Nanobody recognition of the sporulation protein YlmC

The target was the PRC-barrel domain sporulation protein YlmC from the Terrabacteria group, possibly a single domain of it: MTQERSTPLVRLADTHLTLASDLDDIRGRDVVDRNGDEVGEVEDLVIDPGERRVRMLEVGSGGFLGIGEKKQLIPVDAVTGVNDVVHIETAREHVASGPEYDPDIVQEPEYAASVYDHYGYPPFWSPGYIYPGFPFYGAGPR

The starting nanobody, numbered sequentially rather than by an antibody scheme, was: DVQLVESGGGLVQPGGSLRLSCAASESISDVYALAWYRQGPGEQRELVAVITIGGRTRYADSVKGRFTISRDNAKNMVYLLMSNLRPEDTAVYYCNRGWLGPWGQGTQVTVSS

Co-folded model of the target and the binder:
């Protein structure tokens, strides 16, 4: 059975917790898609408090680049590289079509599962989950 | 909606090799991650290998160095090349584009002398 086990997730900004490494804190960096197109900016990190690992990026796109301000969650599984910007393998259109983000529902298990399903990645609570080694500091996508 | 059909399983001796195939009913060119899972007798289905849309791969520690996942978007195929097989690799193997199903019937791999 593929039944998920939900794990409570929290926004880093809503806690007094710190990440295990300062290198994991990429807030403020721009996000670009697989074609180099701008997706938005990392506004917050959605973390697993028990392991202090980043599970998803909260990415906001400004009204200037799109129709009104939108926020989306992107699993770290999509990240291919981190330097001055965050590179993801997902097209910006796919990010934009994802489940609507609401900070008040980030802890809801069905919401987290829907984000992973939208991208097709195995959720981090899946048996045998393989952490992608986030963040990937380097010269660009790997 | 997308159907994935596994094949290529069989009975093999320890140390042997098999190549599993997964045929998709629709294009996988825009599928962001494809994965192989396995379920041994009386066990939970577990992740074995992942390949992303960019071609990056990740492996469970128990198979790293022995298994290779690949994808051929032009043929809508995902593969798992298994080498140096061990009895503990005995399982039904499944491929999927996500975790919420639907799941195929899988393909049985049995490693026994």
């Amino acid at each position: 059975m593929t039944q998920e086990r939900s794990t409570p997730l929290v926004r880093l900004a809503d806690t007094h917790l710190t990440l295990a490494s300062d290198l994991d804190d990429i807030r403020g960096r721009d996000v670009v898609d697989r074609n180099g197109d701008e997706v938005g900016e990392v506004e917050d990190l959605v973390i697993d408090p028990g392991e202090r690992r980043v599970r998803m990026l909260e990415v906001g796109s400004g009204g200037f680049l799109g129709i009104g301000e939108k926020k989306q969650l992107i699993p770290v599984d999509a990240v291919t590289g981190v330097n001055d910007v965050v590179h993801i393998e997902t097209a910006r259109e796919h990010v934009a079509s994802g489940p609507e983000y609401d900070p008040d529902i980030v802890q809801e298990p069905e919401y987290a599962a829907s984000v992973y399903d939208h991208y097709g990645y195995p959720p981090f609570w899946s048996p045998g989950y393989i952490y992608p080694g986030f963040p990937f500091y380097g010269a660009g996508p790997r | 909606d997308v159907q994935l059909v596994e094949s290529g399983g069989g009975l093999v001796q320890p140390g042997g090799s098999l190549r599993l195939s997964c045929a998709a009913s629709e294009s996988i060119s825009d599928v962001y991650a494809l994965a192989w899972y396995r379920q041994g007798p009386g066990e939970q289905r577990e992740l074995v290998a992942v390949i992303t849309i960019g071609g990056r791969t990740r492996y469970a520690d128990s198979v790293k160095g022995r298994f290779t996942i690949s994808r051929d978007n032009a043929k809508n195929m995902v593969y798992l090349l298994m080498s140096n097989l061990r009895p503990e690799d005995t399982a039904v193997y499944y491929c999927n584009r996500g975790w919420l199903g639907p799941w195929g019937q899988g393909t049985q791999v049995t490693v026994s002398s």

The structures and binding effects described here, however plausible, were computed and not measured.

In the first round, V31I/W99V yielded a binder predicted to grip the target more firmly than the starting design. Binder position 31, in CDR1, made no lasting contact as either valine or isoleucine. In CDR3, Trp99 had rested against target Pro123, whereas the much smaller Val99 only grazed target Asp117 and Gly120. The large ring was evidently dispensable, but the contacts did not explain the gain or show which substitution produced it. Both entered the baseline, the best design so far.

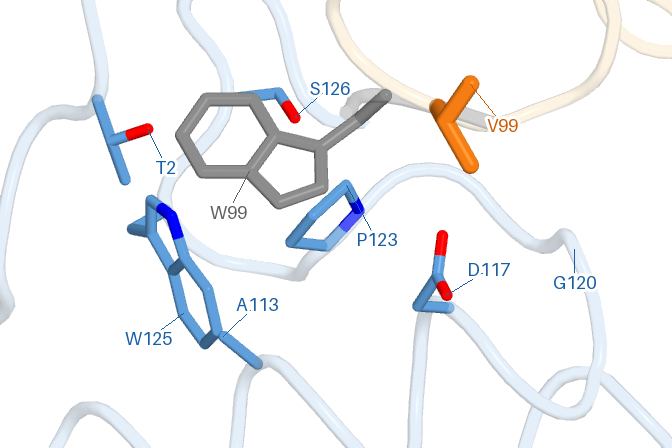
W99V near target Asp117, Gly120 and Pro123, with the old side chain gray, the new one orange and target residues blue. Each close-up shows one of several predicted models, with close polar atoms joined by dashes; the text counts only contacts that most of the models share.

Y32F/R97H was likely a severe setback. Binder Tyr32 in CDR1 had lain against target Thr90, His94 and Tyr121, while Arg97 in CDR3 had only brushed target Gly120. The variant could not be placed reliably on the target. Removing the tyrosine hydroxyl or shortening the long, charged arginine could each have been responsible, and the pair was dropped.

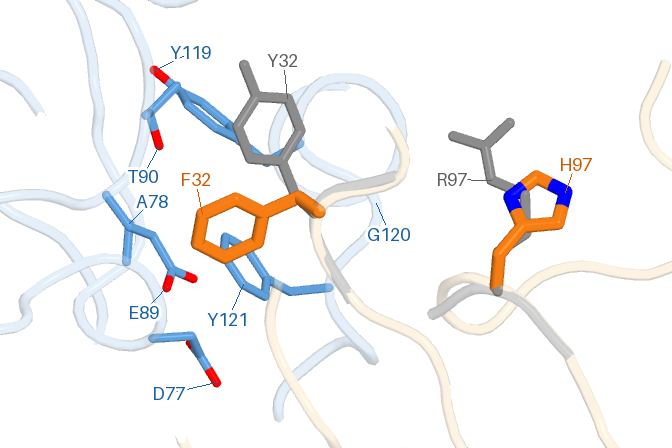
Y32F/R97H laid onto the baseline pose, near target Glu89, Thr90, Gly120 and Tyr121.

Variant G98A was classed by the prediction as affinity-lowering. Binder Gly98 in CDR3 had skimmed the target loop from Gly120 to Pro123, and the added methyl group pressed against Tyr121 and Pro122. Closer contact thus brought no benefit. Glycine may have let the two chains approach without crowding, or allowed a backbone conformation less favorable for alanine. Gly98 stayed.

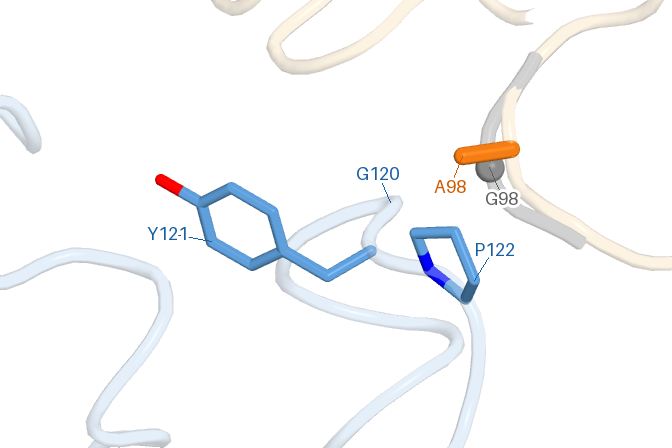
G98A beside target Gly120, Tyr121 and Pro122.

On the computed evidence, A33W/I53K was a heavy loss for binding. Binder Ala33 in CDR1 had sat against target Tyr121, and Ile53 in CDR2 against target Glu89, but no dependable arrangement emerged for the variant. Tryptophan may have been too large for a space that suited a methyl group. Any attraction between lysine and Glu89 failed to rescue the pair, and neither substitution was kept.

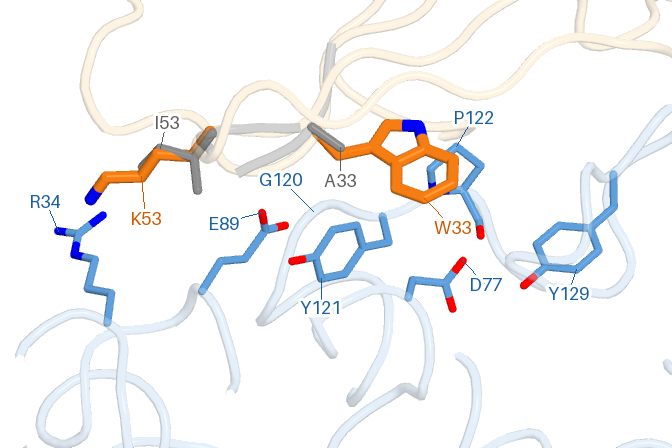
A33W/I53K laid onto the baseline pose, near target Arg34, Glu89 and Tyr121.

Under A33M/G54H, the predicted affinity fell steeply. In the baseline, binder Ala33 met target Tyr121, and the backbone of Gly54 in CDR2 hydrogen-bonded to target Glu89. The variant's position on the target was uncertain. A second bulky residue at position 33 was consistent with limited room there, although replacing a flexible glycine could equally have distorted CDR2. The baseline stood.

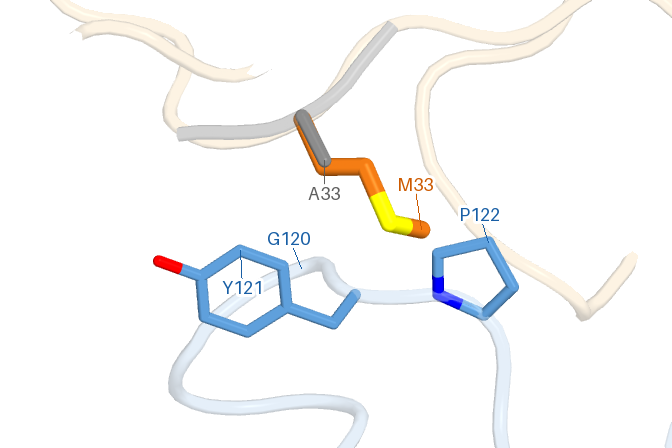
A33M laid onto the baseline pose, beside target Gly120, Tyr121 and Pro122.

V50I/T52V probably left the binder holding the target far less tightly. In CDR2, Val50 had lightly touched target Pro122 and Ile130, while Thr52 had both leaned on and hydrogen-bonded to target Glu89. The variant had no credible binding geometry. Valine resembles threonine in shape but has no hydroxyl to offer a carboxylate, which suggested one cause. Crowding by Ile50 remained another, and both substitutions were discarded.

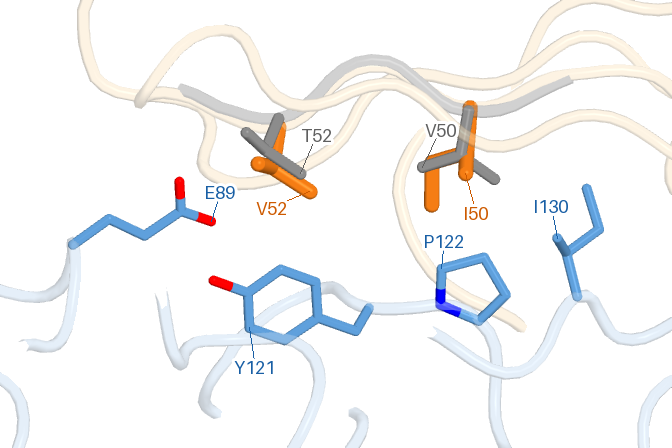
V50I/T52V laid onto the baseline pose, near target Glu89, Pro122 and Ile130.

T52A/I53R gave a binder expected to grip the target much less firmly than the baseline. Both original CDR2 residues had engaged target Glu89, Thr52 through a hydrogen bond and Ile53 through packing, and the variant could not be positioned with confidence. Once more the hydroxyl at position 52 was missing, and once more a positive charge at position 53 brought no rescue. Repulsion from nearby target Arg34 may have contributed. The pair was set aside.

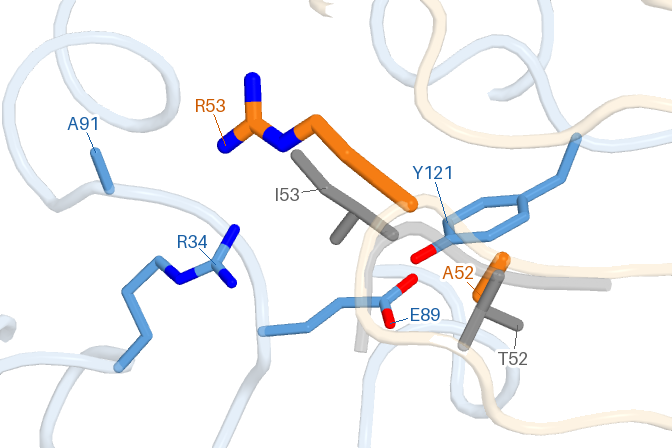
T52A/I53R near target Arg34, Glu89 and Tyr121.

V50E/R56Y was likely a major setback. Binder Val50 had lain at the edge of target Pro122 and Ile130, while Arg56 in CDR2 had rested on target Thr80 and hydrogen-bonded to the backbone of Asp77. No trustworthy complex was obtained. Glutamate would have put a charge beside nonpolar residues, and tyrosine could hardly have reproduced the bonding of a guanidinium group. Either might have sufficed, and neither was retained.

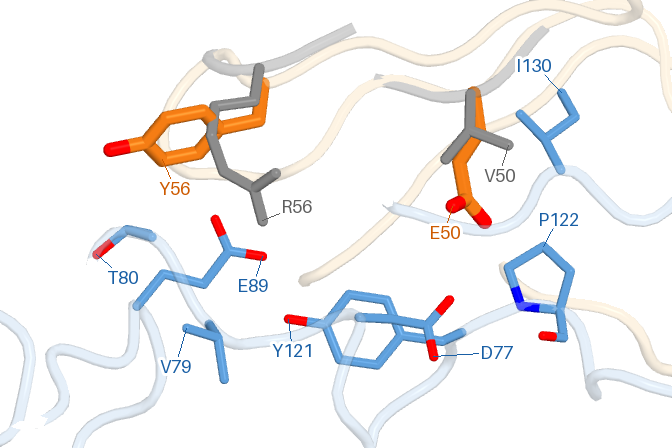
V50E/R56Y laid onto the baseline pose, near target Asp77, Thr80, Pro122 and Ile130.

Variant T52S/G55D was rated affinity-enhancing in the prediction. Binder Ser52 preserved the hydrogen bond to target Glu89 while giving up the packing that threonine had provided. Position 55, also in CDR2, had no persistent target contact before or after, and the backbone bond from binder Gly54 to Glu89 disappeared. These changes did not account for the gain, but set beside the valine and alanine variants, they suggested that the hydroxyl at position 52 mattered more than the methyl group. Both substitutions joined the baseline.

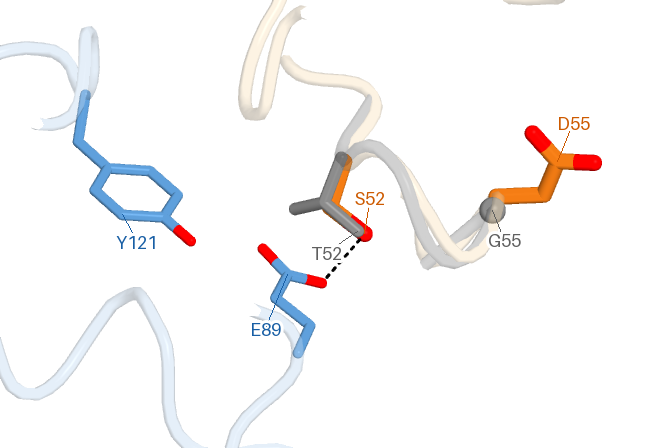
T52S/G55D near target Glu89 and Tyr121.

As modelled, I53L made little difference to binding. Binder Ile53 had packed against target Glu89, whereas Leu53 lay against target Arg34 and bonded to Glu89 through its backbone. The hydrogen bond from binder Ser52 to Glu89 was lost, so one polar contact may simply have offset another, and that particular bond was evidently not indispensable. The baseline kept Ile53.

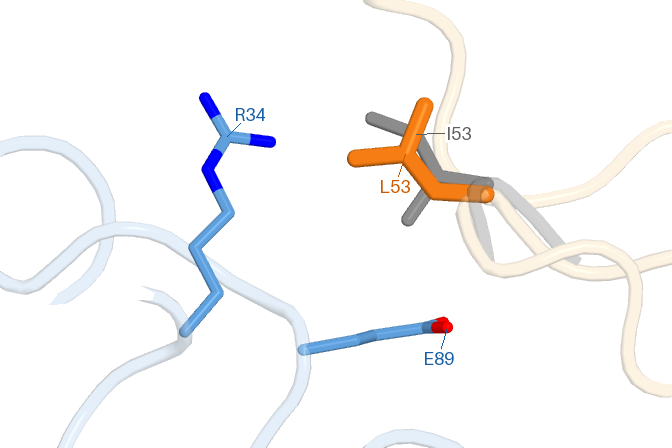
I53L beside target Arg34 and Glu89.

With R97Y/G98M, the computed affinity dropped sharply. Both CDR3 residues had made only glancing contact, Arg97 with target Gly120 and Gly98 with the stretch from Gly120 to Pro123. The variant found no convincing placement. Since even alanine had been unfavorable at position 98, methionine was a plausible cause, although the loss of arginine could also have counted. The pair was rejected.

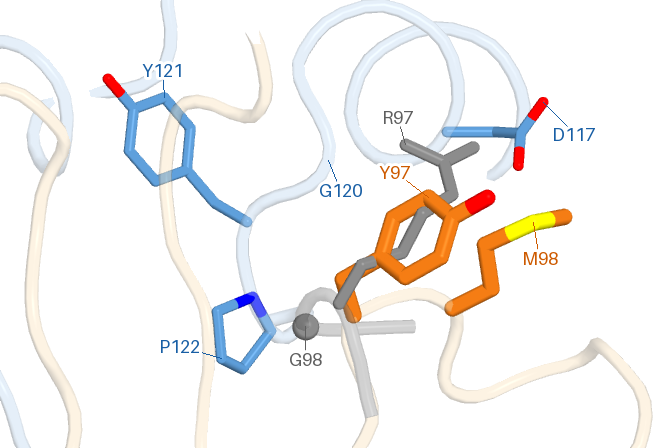
R97Y/G98M laid onto the baseline pose, near target Asp117, Gly120, Tyr121 and Pro122.

I53Y/R58W probably left the binder attached much more weakly. In CDR2, Ile53 had met target Glu89, and Arg58 had formed a salt bridge with target Asp77 while lying along Ile130 and Pro132. The variant's binding mode was unresolved. Tryptophan could offer nonpolar surface but no charge to pair with Asp77, and tyrosine may have been too bulky at position 53. Neither was carried forward.

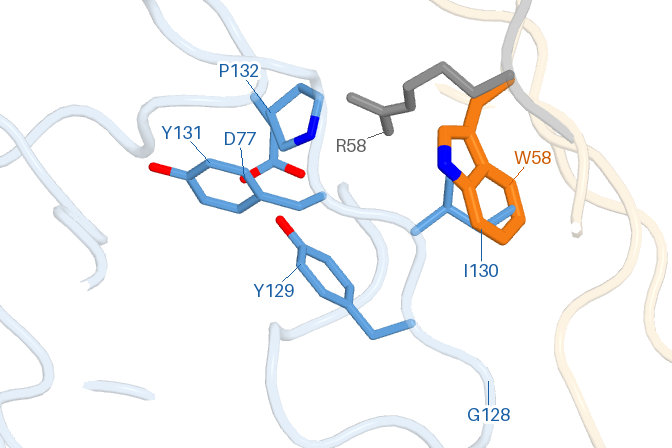
R58W laid onto the baseline pose, near target Asp77, Ile130 and Pro132.

A33P produced a binder predicted to hold the target far less firmly than the baseline. Pro33 kept the contact of Ala33 with target Tyr121 and added Gly120. Binder Tyr32 left target Thr90 and picked up Tyr119, binder Val99 settled against target Pro123, and the backbone of binder Asp30 bonded to target Arg34. These additions did not explain the loss. Proline restricts the backbone and lacks an amide hydrogen, so it may have suited poorly a site where the chains ran close together. Ala33 remained.

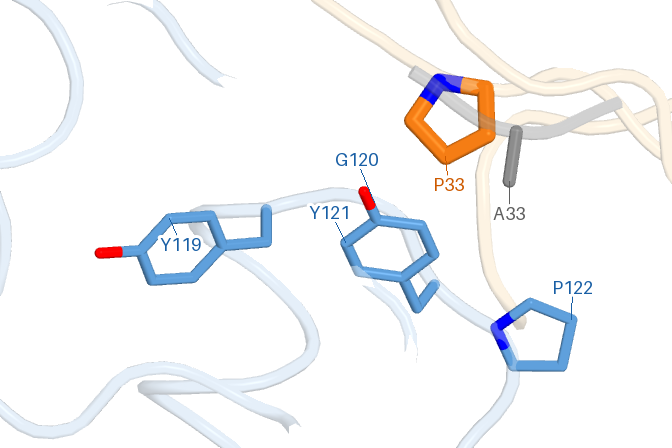
A33P beside target Tyr119, Gly120, Tyr121 and Pro122.

S29L was likely a large improvement. Neither serine nor leucine at this CDR1 position made sustained contact with the target, but the binder shifted its seating. The backbone of binder Asp30 gained a hydrogen bond to target Arg34, binder Ile31 came against target His94, and binder Tyr32 gained target His118 while leaving Thr90. Leucine may have acted indirectly, by reshaping or steadying CDR1. The Asp30 bond had also appeared with A33P, so it was unlikely to be the whole explanation. S29L entered the baseline.

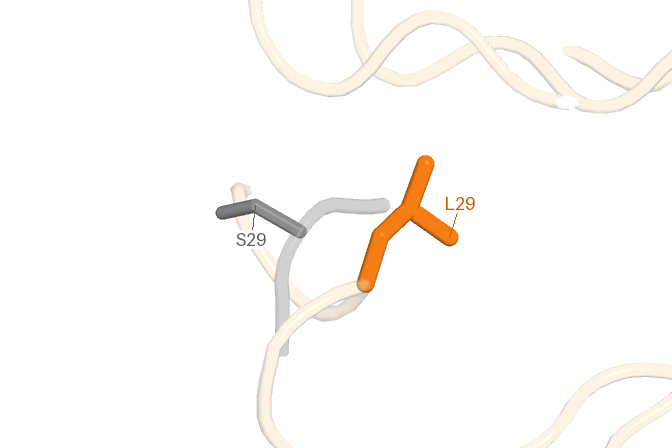
S29L, with no target residue close enough to be drawn.

Variant I53L/Y59L was scored by the prediction as roughly affinity-preserving. Binder Leu53 packed against target Glu89, as isoleucine had, and added a backbone hydrogen bond to it. Position 59 in CDR2 only grazed target Ile130, whether as tyrosine or leucine. The result agreed with the earlier tolerance of leucine at position 53, and the baseline was unchanged.

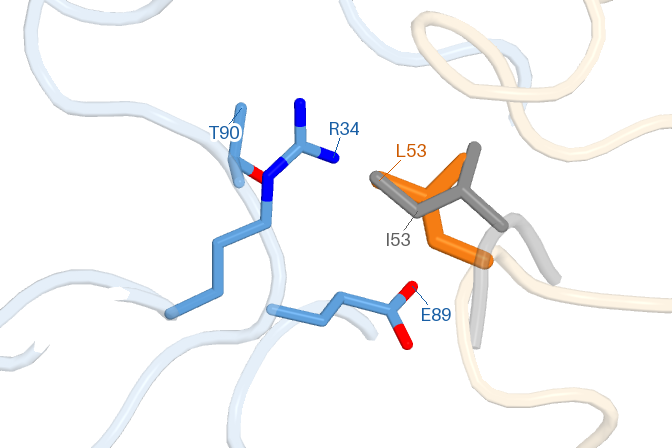
I53L near target Arg34, Glu89 and Thr90.

The best design overall carried S29L/V31I/T52S/G55D/W99V and was predicted to bind far better than the starting nanobody, with a confidently modelled interface. Its sequence was: DVQLVESGGGLVQPGGSLRLSCAASESILDIYALAWYRQGPGEQRELVAVISIGDRTRYADSVKGRFTISRDNAKNMVYLLMSNLRPEDTAVYYCNRGVLGPWGQGTQVTVSS

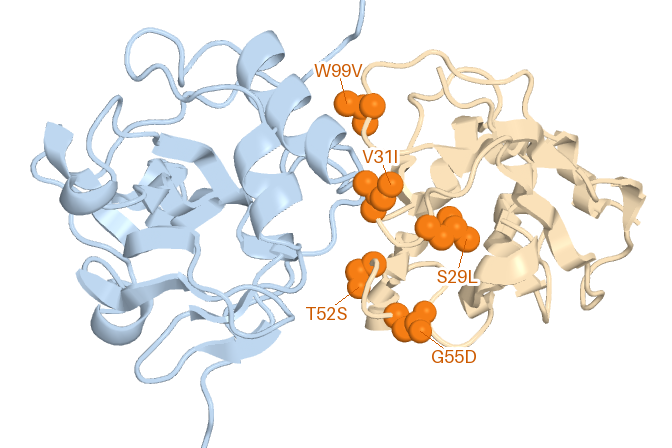
The final complex, with the target pale blue, the binder pale orange and the side chains that differ from the start as orange spheres.

Taken together, the predictions favored a binder that fitted closely along the target segment from Asp117 to Pro123, with small residues where the chains met. In the final model, binder Ala33 and Gly98 formed backbone-to-backbone hydrogen bonds with target Tyr119 and Gly120, respectively, which offered a reason for the poor showing of Pro33. Binder Arg97, Val99 and Leu100 bonded to target Asp117, and aromatic Tyr32 lay against target His94, His118 and Tyr119. Nonpolar binder residues Ala35, Tyr37, Leu47 and Val50 gathered around target Pro122, while framework residues Gln44, Glu46 and Leu47 engaged target Pro127. Of these, Ala35 and the framework positions were never varied.

At the target's acidic residues, the predictions favored a small hydroxyl-bearing side chain at binder position 52, isoleucine or leucine at 53 and glycine at 54, all meeting Glu89. They also favored keeping binder Arg56 and Arg58, which ended in salt bridges with target Glu89 and Asp77, respectively, and placing leucine at position 29, outside the direct interface. The clearest things to avoid were proline at 33 and even a modest side chain at 98. Bulk at 33, a charged or aromatic residue at 53, loss of the hydroxyl at 52, and replacement of Tyr32, Val50, Gly54 or the arginines at 56, 58 and 97 also fared poorly, though only in paired substitutions that left the individual causes uncertain.